Side-chain replacements in a nanobody against a Skermanella EthD domain protein

The target is an EthD domain-containing protein from Skermanella, and the sequence used may be just one domain of it. The site spans helices, strands and a loop, and mixes nonpolar with charged side chains.

Target sequence: MFTLALLLYRKPGTSTQEYQTYWHDVHGPIAAKIPGLKGYVQLHGQPDAEGNLPVDGIAQLTFDSEDAMKAGFGSPEGKAALDDVANFADTSRLVSVPVNPRTIV

Starting nanobody (VHH): QVQLQESGGGLVQPGGSLRLSCAASGFDFDVYKMSWVRQAPGEGREWVSDIIGALRLLYYADSVKGRFTIARDNVKNTLYLLMDSLKSDDTAVYYCARSNSFGSSLDEYDYWGQGTQVTVSS

Co-folded model of the target and the binder:
């Protein structure tokens, strides 16, 4: 299994609600079409009392292997998902982290 | 029309530095896997580095790790290879290539530049 964590920051000039709604309702179905995708979780950030948020969201995408991840993102569906990120997130701040999920409970 | 054009090669002393450029046109190179591949005289082609720009994922061959840096400029649609601490066995023609990785055909290159010569000589 190969899991990629993507740290996302909302597009400048958009509210948290605009960002979260687009990500879930519009981008989510697009990204769900990526071939070989075995898991997809959107972790939507919750601003603090002052409206501050160090990361606006985290996407977890799981594939059978790193090669499967590359094949999925390299497909027409994967390229469409990558192109759509600019509609809700600041692509200049995107961070990708390969991770090993460890479930305790 | 997809086009890749390398530049920036030359003659350099051991321990020196060079920056190679690859001007890309005709496609959104940020959503493709882009690669640097080199070929030394009398040798086969050797993979050097990959970038998947949209994911900010960078990969390096062990032989160049810590000395070479792959980078991109999306405004200029240009891929870079910053080469530091050059050694004589880095002498090669350096190619910029786009991966044709759809489905099961991983790491296949469908477009190549013409190459730029790097010579490291004392």
């Amino acid at each position: 299994m190969f899991t990629l964590a993507l740290l996302l920051y909302r597009k400048p000039g958009t509210s948290t609600q605009e960002y979260q709604t687009y990500w879930h309702d519009v981008h989510g179905p697009i990204a769900a079409k990526i071939p070989g995708l075995k898991g997809y979780v959107q972790l939507h950030g919750q601003p603090d009392a002052e409206g501050n948020l160090p990361v606006d969201g985290i996407a977890q995408l799981t594939f059978d292997s790193e090669d499967a991840m590359k094949a999925g993102f390299g497909s027409p569906e994967g390229k469409a998902a990558l192109d759509d990120v600019a509609n809700f997130a600041d692509t200049s701040r995107l961070v990708s982290v390969p991770v090993n999920p460890r479930t305790i409970v | 029309q997809v086009q890749l054009q390398e530049s920036g090669g030359g003659l350099v002393q051991p321990g020196g530095s060079l920056r190679l450029s690859c001007a890309a046109s005709g496609f959104d190179f940020d959503v493709y896997k882009m690669s640097w591949v080199r070929q030394a005289p009398g040798e086969g082609r050797e993979w050097v580095s990959d970038i998947i720009g949209a994911l900010r994922l960078l990969y390096y061959a062990d032989s160049v790790k810590g000395r070479f840096t792959i980078a991109r400029d999306n405004v200029k649609n240009t891929l870079y290879l910053l080469m530091d601490s050059l050694k004589s066995d880095d002498t090669a023609v350096y190619y910029c290539a786009r991966s044709n990785s759809f489905g099961s055909s991983l790491d296949e290159y469908d477009y190549w530049g013409q190459g730029t010569q790097v010579t490291v000589s004392s």

All structures are computed, and each effect is judged from a calculated interface score rather than measured. Numbering runs sequentially along each chain, not by an antibody scheme. Every replacement is in the nanobody, and each mutant is compared with the parent, the best design so far.

1. Problem: What does L55Y do in CDR2? Solution: It is far inferior by the score, so leucine stays. L55 rests against target L6, F73 and L82 and makes a backbone hydrogen bond to target S96. With tyrosine, the complex cannot be placed reliably, perhaps because this nonpolar patch cannot accommodate a larger ring with a polar tip.

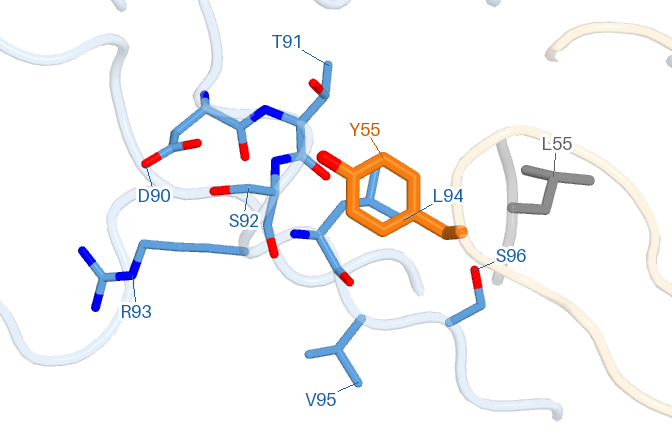
L55Y laid onto the parent's pose beside target residues D90 to S96, with the old side chain gray, the new one orange and the target's residues blue. The close-ups each come from a single predicted structure, whose polar contacts are dashed; some don't hold up in repeat predictions, and the text doesn't count them.

2. Problem: How does F102L, in CDR3, compare? Solution: By the score it is inferior, and the parent stands. Phenylalanine lies against target G74, which leucine only grazes. Glycine leaves the helix surface exposed, and a broad, flat ring probably covers it better.

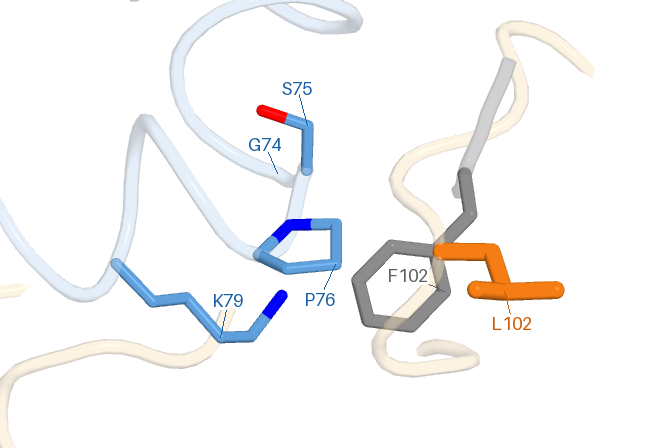
F102L with target G74, S75, P76 and K79.

3. Problem: What follows from D28E in CDR1? Solution: The mutant is about level with the parent and is not kept. Both acids sit near target D83, so the longer side chain leaves the pairing of like charges in place.

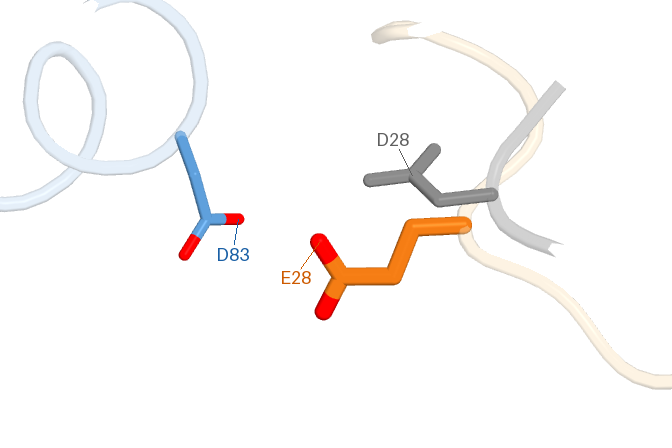
D28E beside target D83.

4. Problem: Does I52L, which moves a branch point in CDR2, matter? Solution: It is superior by the score and becomes the parent. Isoleucine has no consistent target contact, whereas leucine leans on target K70, plausibly because its shape suits the lysine's hydrocarbon stem. Nearby, binder L57 gains contact with target P98, while binder A54 loses target L82 and binder R56 loses its hydrogen bond and packing with target S92.

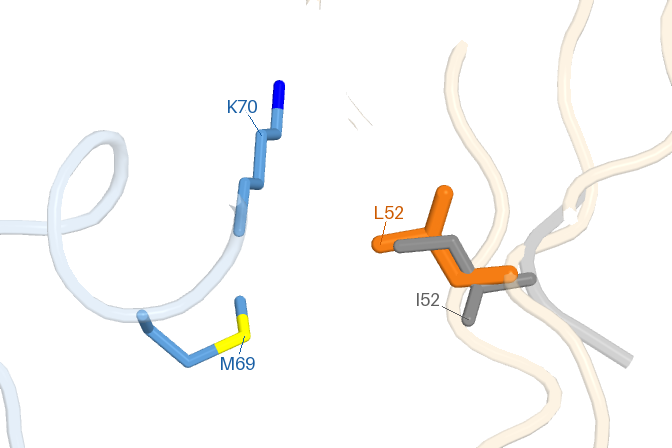
I52L with target M69 and K70.

5. Problem: What happens with N100E in CDR3? Solution: The score rates it superior, and it is carried forward. The backbone hydrogen bond to target K79 persists, and binder F102 gains contact with target L82. A negative charge near the lysine may help, although no salt bridge appears.

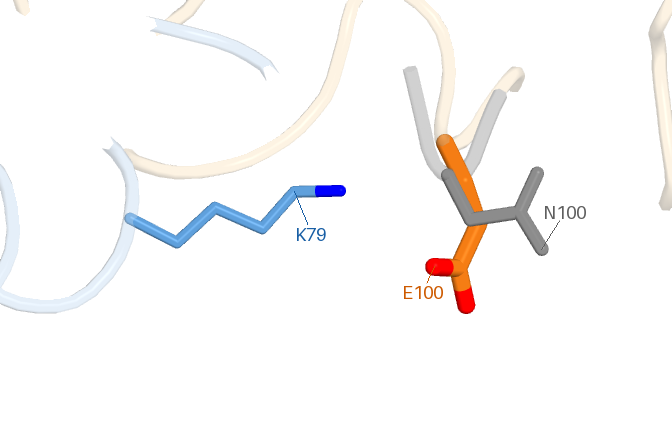
N100E beside target K79.

6. Problem: How does Y59D fare in CDR2? Solution: It is inferior by the score and is dropped. Tyrosine hydrogen-bonds to target E66 and lies against both E66 and K70, while aspartate holds no lasting contact. It is probably too short, and E66 may repel it.

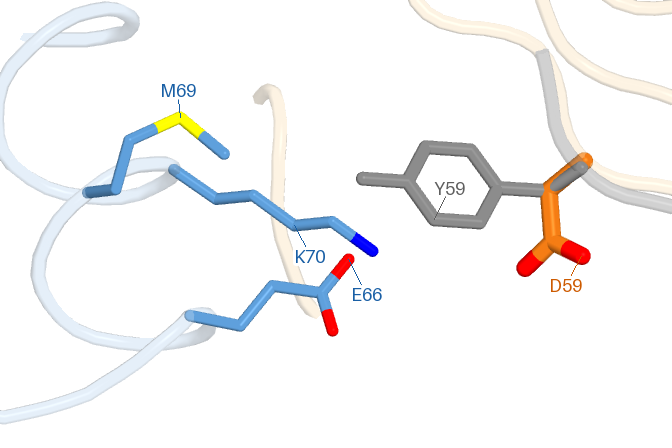
Y59D with target E66, M69 and K70.

7. Problem: And the opposite charge, Y59K? Solution: This mutant is far inferior by the score, so tyrosine remains. In place of the tyrosine's contacts with target E66 and K70, the prediction offers no dependable arrangement. A charge complementary to E66 is apparently no substitute for the ring and its hydroxyl.

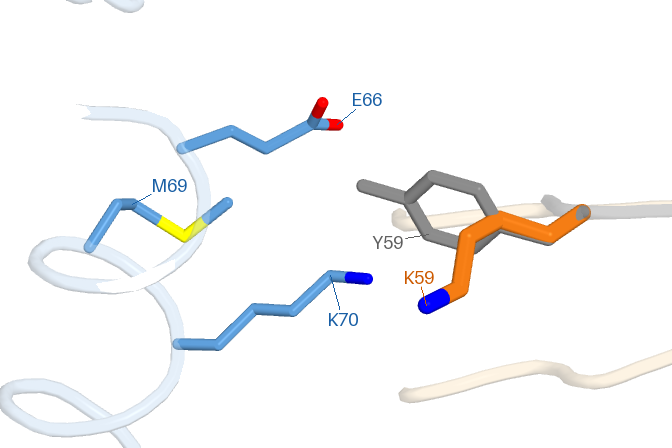
Y59K laid onto the parent's pose, with target E66, M69 and K70.

8. Problem: What comes of removing a CDR1 charge with D30N? Solution: The score is essentially unchanged, and the parent is retained. Either residue only brushes target L82 and T91. Binder V31 gains contact with target L82 while binder R56 loses its hydrogen bonds to the target backbone at T91 and L94, changes that may offset each other.

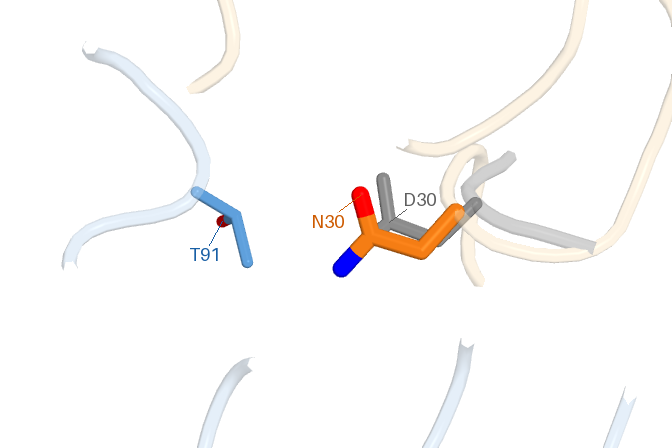
D30N beside target T91.

9. Problem: What does V31K do next door in CDR1? Solution: It proves superior by the score and is the new parent. Valine sits against target K79 and D83, whereas lysine forms a salt bridge with D83. Giving that acid a charged partner in place of a nonpolar one is the likely benefit.

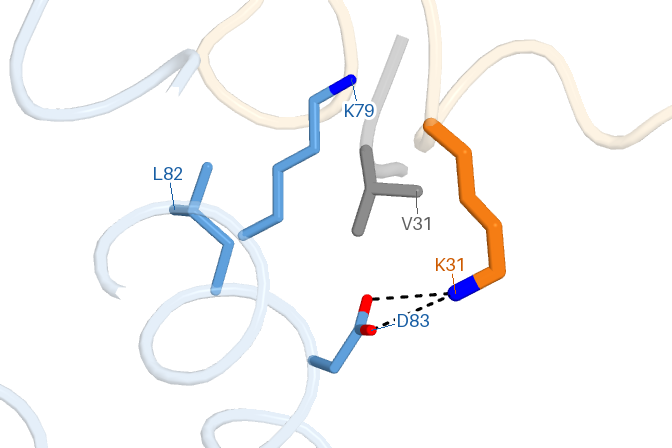
V31K with target K79, L82 and D83.

10. Problem: How does CDR2 respond to R56Y? Solution: The result is inferior by the score, and arginine is kept. R56 hydrogen-bonds to the target backbone at T91 and L94, but tyrosine finds no stable partner. Arginine's reach and multiple donors presumably suit backbone carbonyls better than a rigid ring does.

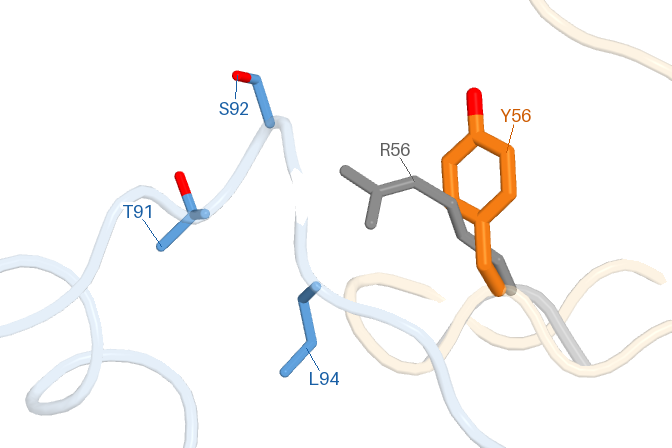
R56Y with target T91, S92 and L94.

11. Problem: What about shortening a CDR3 acid with E108D? Solution: Mutant and parent are comparable by the score, so the parent stays. Neither residue engages the target consistently, which probably explains the indifference.

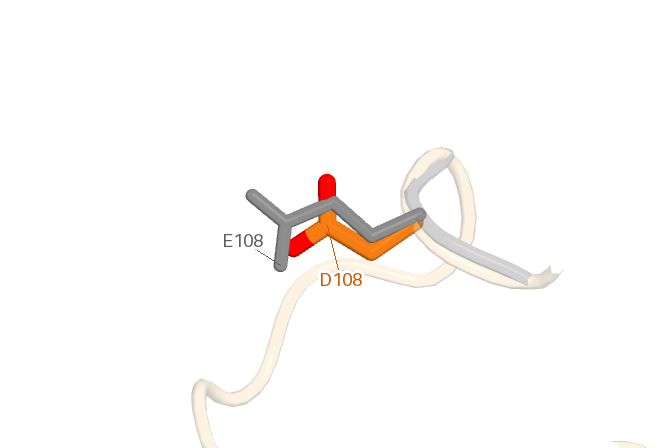
E108D, with no target residue close enough to draw.

12. Problem: What is the effect of L57W in CDR2? Solution: By the score it is far inferior, and it is set aside. Leucine nestles among target L4, M69, S96 and P98, while the tryptophan mutant has no trustworthy pose. The indole may be too bulky for that space.

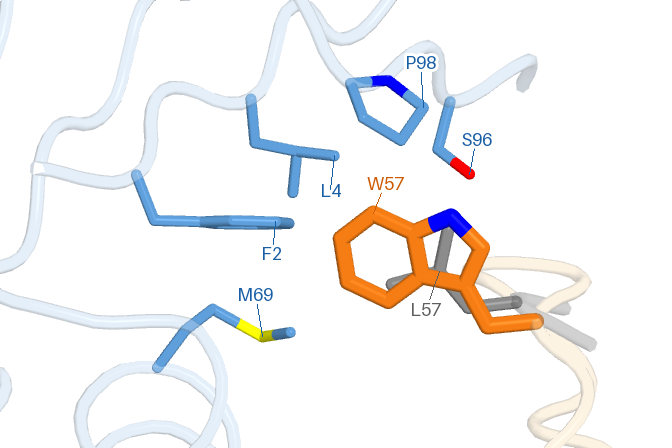
L57W with target F2, L4, M69, S96 and P98.

13. Problem: And L57I, which preserves the size? Solution: It too is far inferior by the score, leaving leucine in place. The model again fails to settle, so there are no reliable new contacts to compare. Since the residues are isomers, the space by target L4 and M69, or the loop itself, seems sensitive to branching.

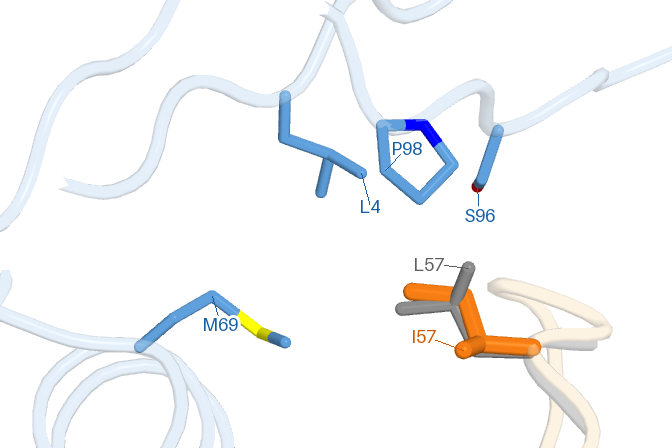
L57I laid onto the parent's pose, with target L4, M69, S96 and P98.

14. Problem: Does E100D change matters in CDR3? Solution: The two are roughly equivalent by the score, and glutamate is retained. Both make the backbone hydrogen bond to target K79. Taken with N100E, this suggests that charge matters more here than length.

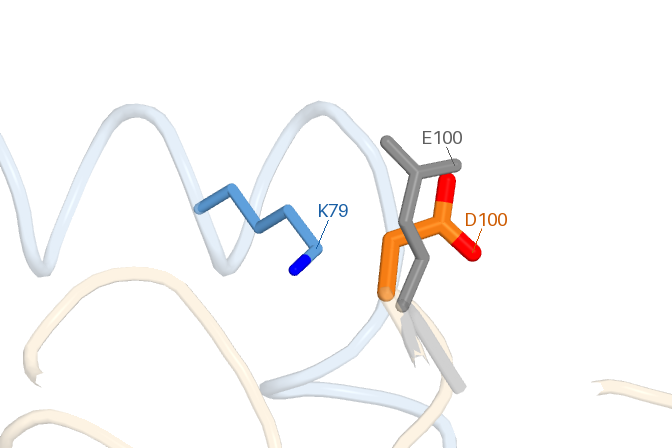
E100D beside target K79.

15. Problem: How does L55N perform in CDR2? Solution: The score marks it far inferior, and it is not adopted. In this parent, leucine touches target F73 and L82 and keeps its backbone hydrogen bond to target S96. With asparagine the pose is uncertain. Alongside L55Y, this points to a need for a nonpolar side chain of moderate size.

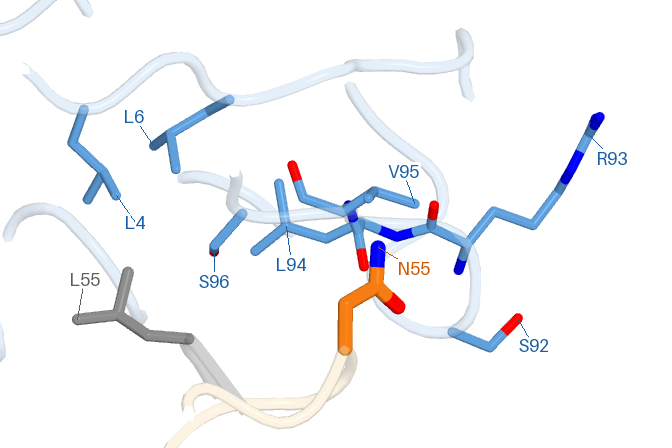
L55N laid onto the parent's pose, with target L4, L6 and S92 to S96.

16. Problem: Where does L52W, in CDR2, rank? Solution: It is far inferior by the score, so the parent holds. Leucine's contact with target K70 disappears, and tryptophan establishes no steady one of its own. The large ring probably cannot lie where leucine does.

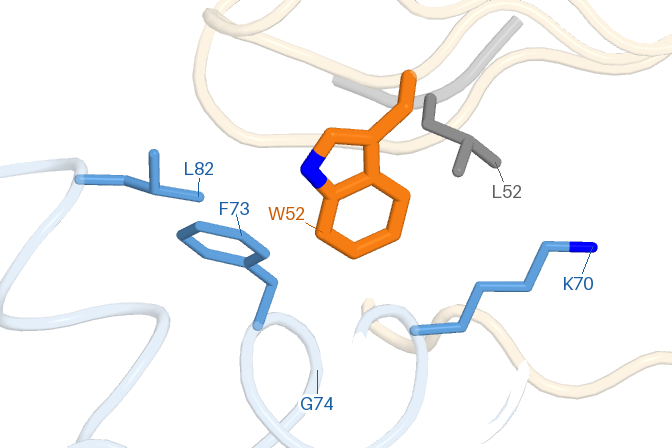
L52W with target K70, F73, G74 and L82.

17. Problem: What if that position carries an acid, as in L52D? Solution: The mutant is far inferior by the score, and leucine stays. Aspartate does not pair with target K70 or hold any other contact. Binder A54 regains target L82, but binder E100 loses its hydrogen bond to target K79 and binder F102 leaves target G74. Leucine may therefore also help to seat CDR3.

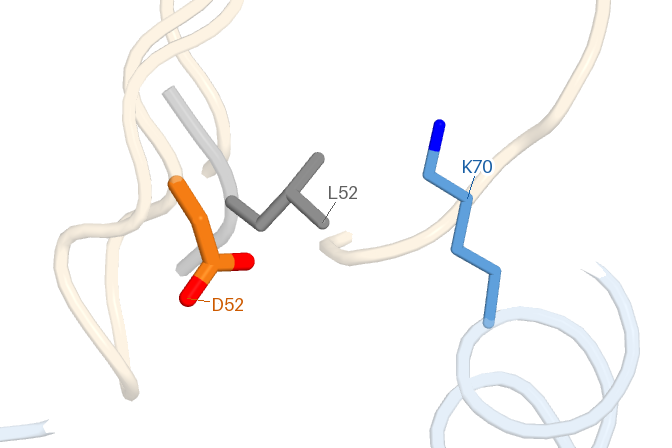
L52D beside target K70.

The best design overall is V31K/I52L/N100E. It is far superior to the start by the score, and its interface is predicted with confidence.

Final nanobody: QVQLQESGGGLVQPGGSLRLSCAASGFDFDKYKMSWVRQAPGEGREWVSDILGALRLLYYADSVKGRFTIARDNVKNTLYLLMDSLKSDDTAVYYCARSESFGSSLDEYDYWGQGTQVTVSS

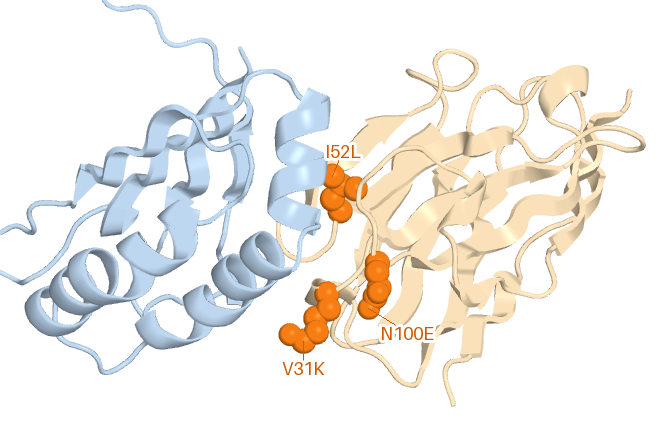
The whole final complex, with the target pale blue, the binder pale orange and the side chains of V31K/I52L/N100E as orange spheres.

What, then, does this target want from a binder? The predictions favor a core of CDR2 leucines: L52 against target K70, L55 against target F73 and L82, and L57 among target L4, M69, S96 and P98. They favor aromatic rings beside it, with binder Y59 on target E66 and K70, and binder F102 on target K70, F73 and G74. For polar contacts they prefer arginine at 56 for the target backbone at T91 and L94, lysine at 31 for target D83, and either acid at 100 near target K79.

The predictions disfavor bulky rings at binder positions 52, 55 and 57, isoleucine at 52 or 57, and small polar residues at 52 or 55. They also argue against trading Y59 for a charge, F102 for leucine or R56 for tyrosine. Conservative replacements at 28, 30 and 108 make little computed difference.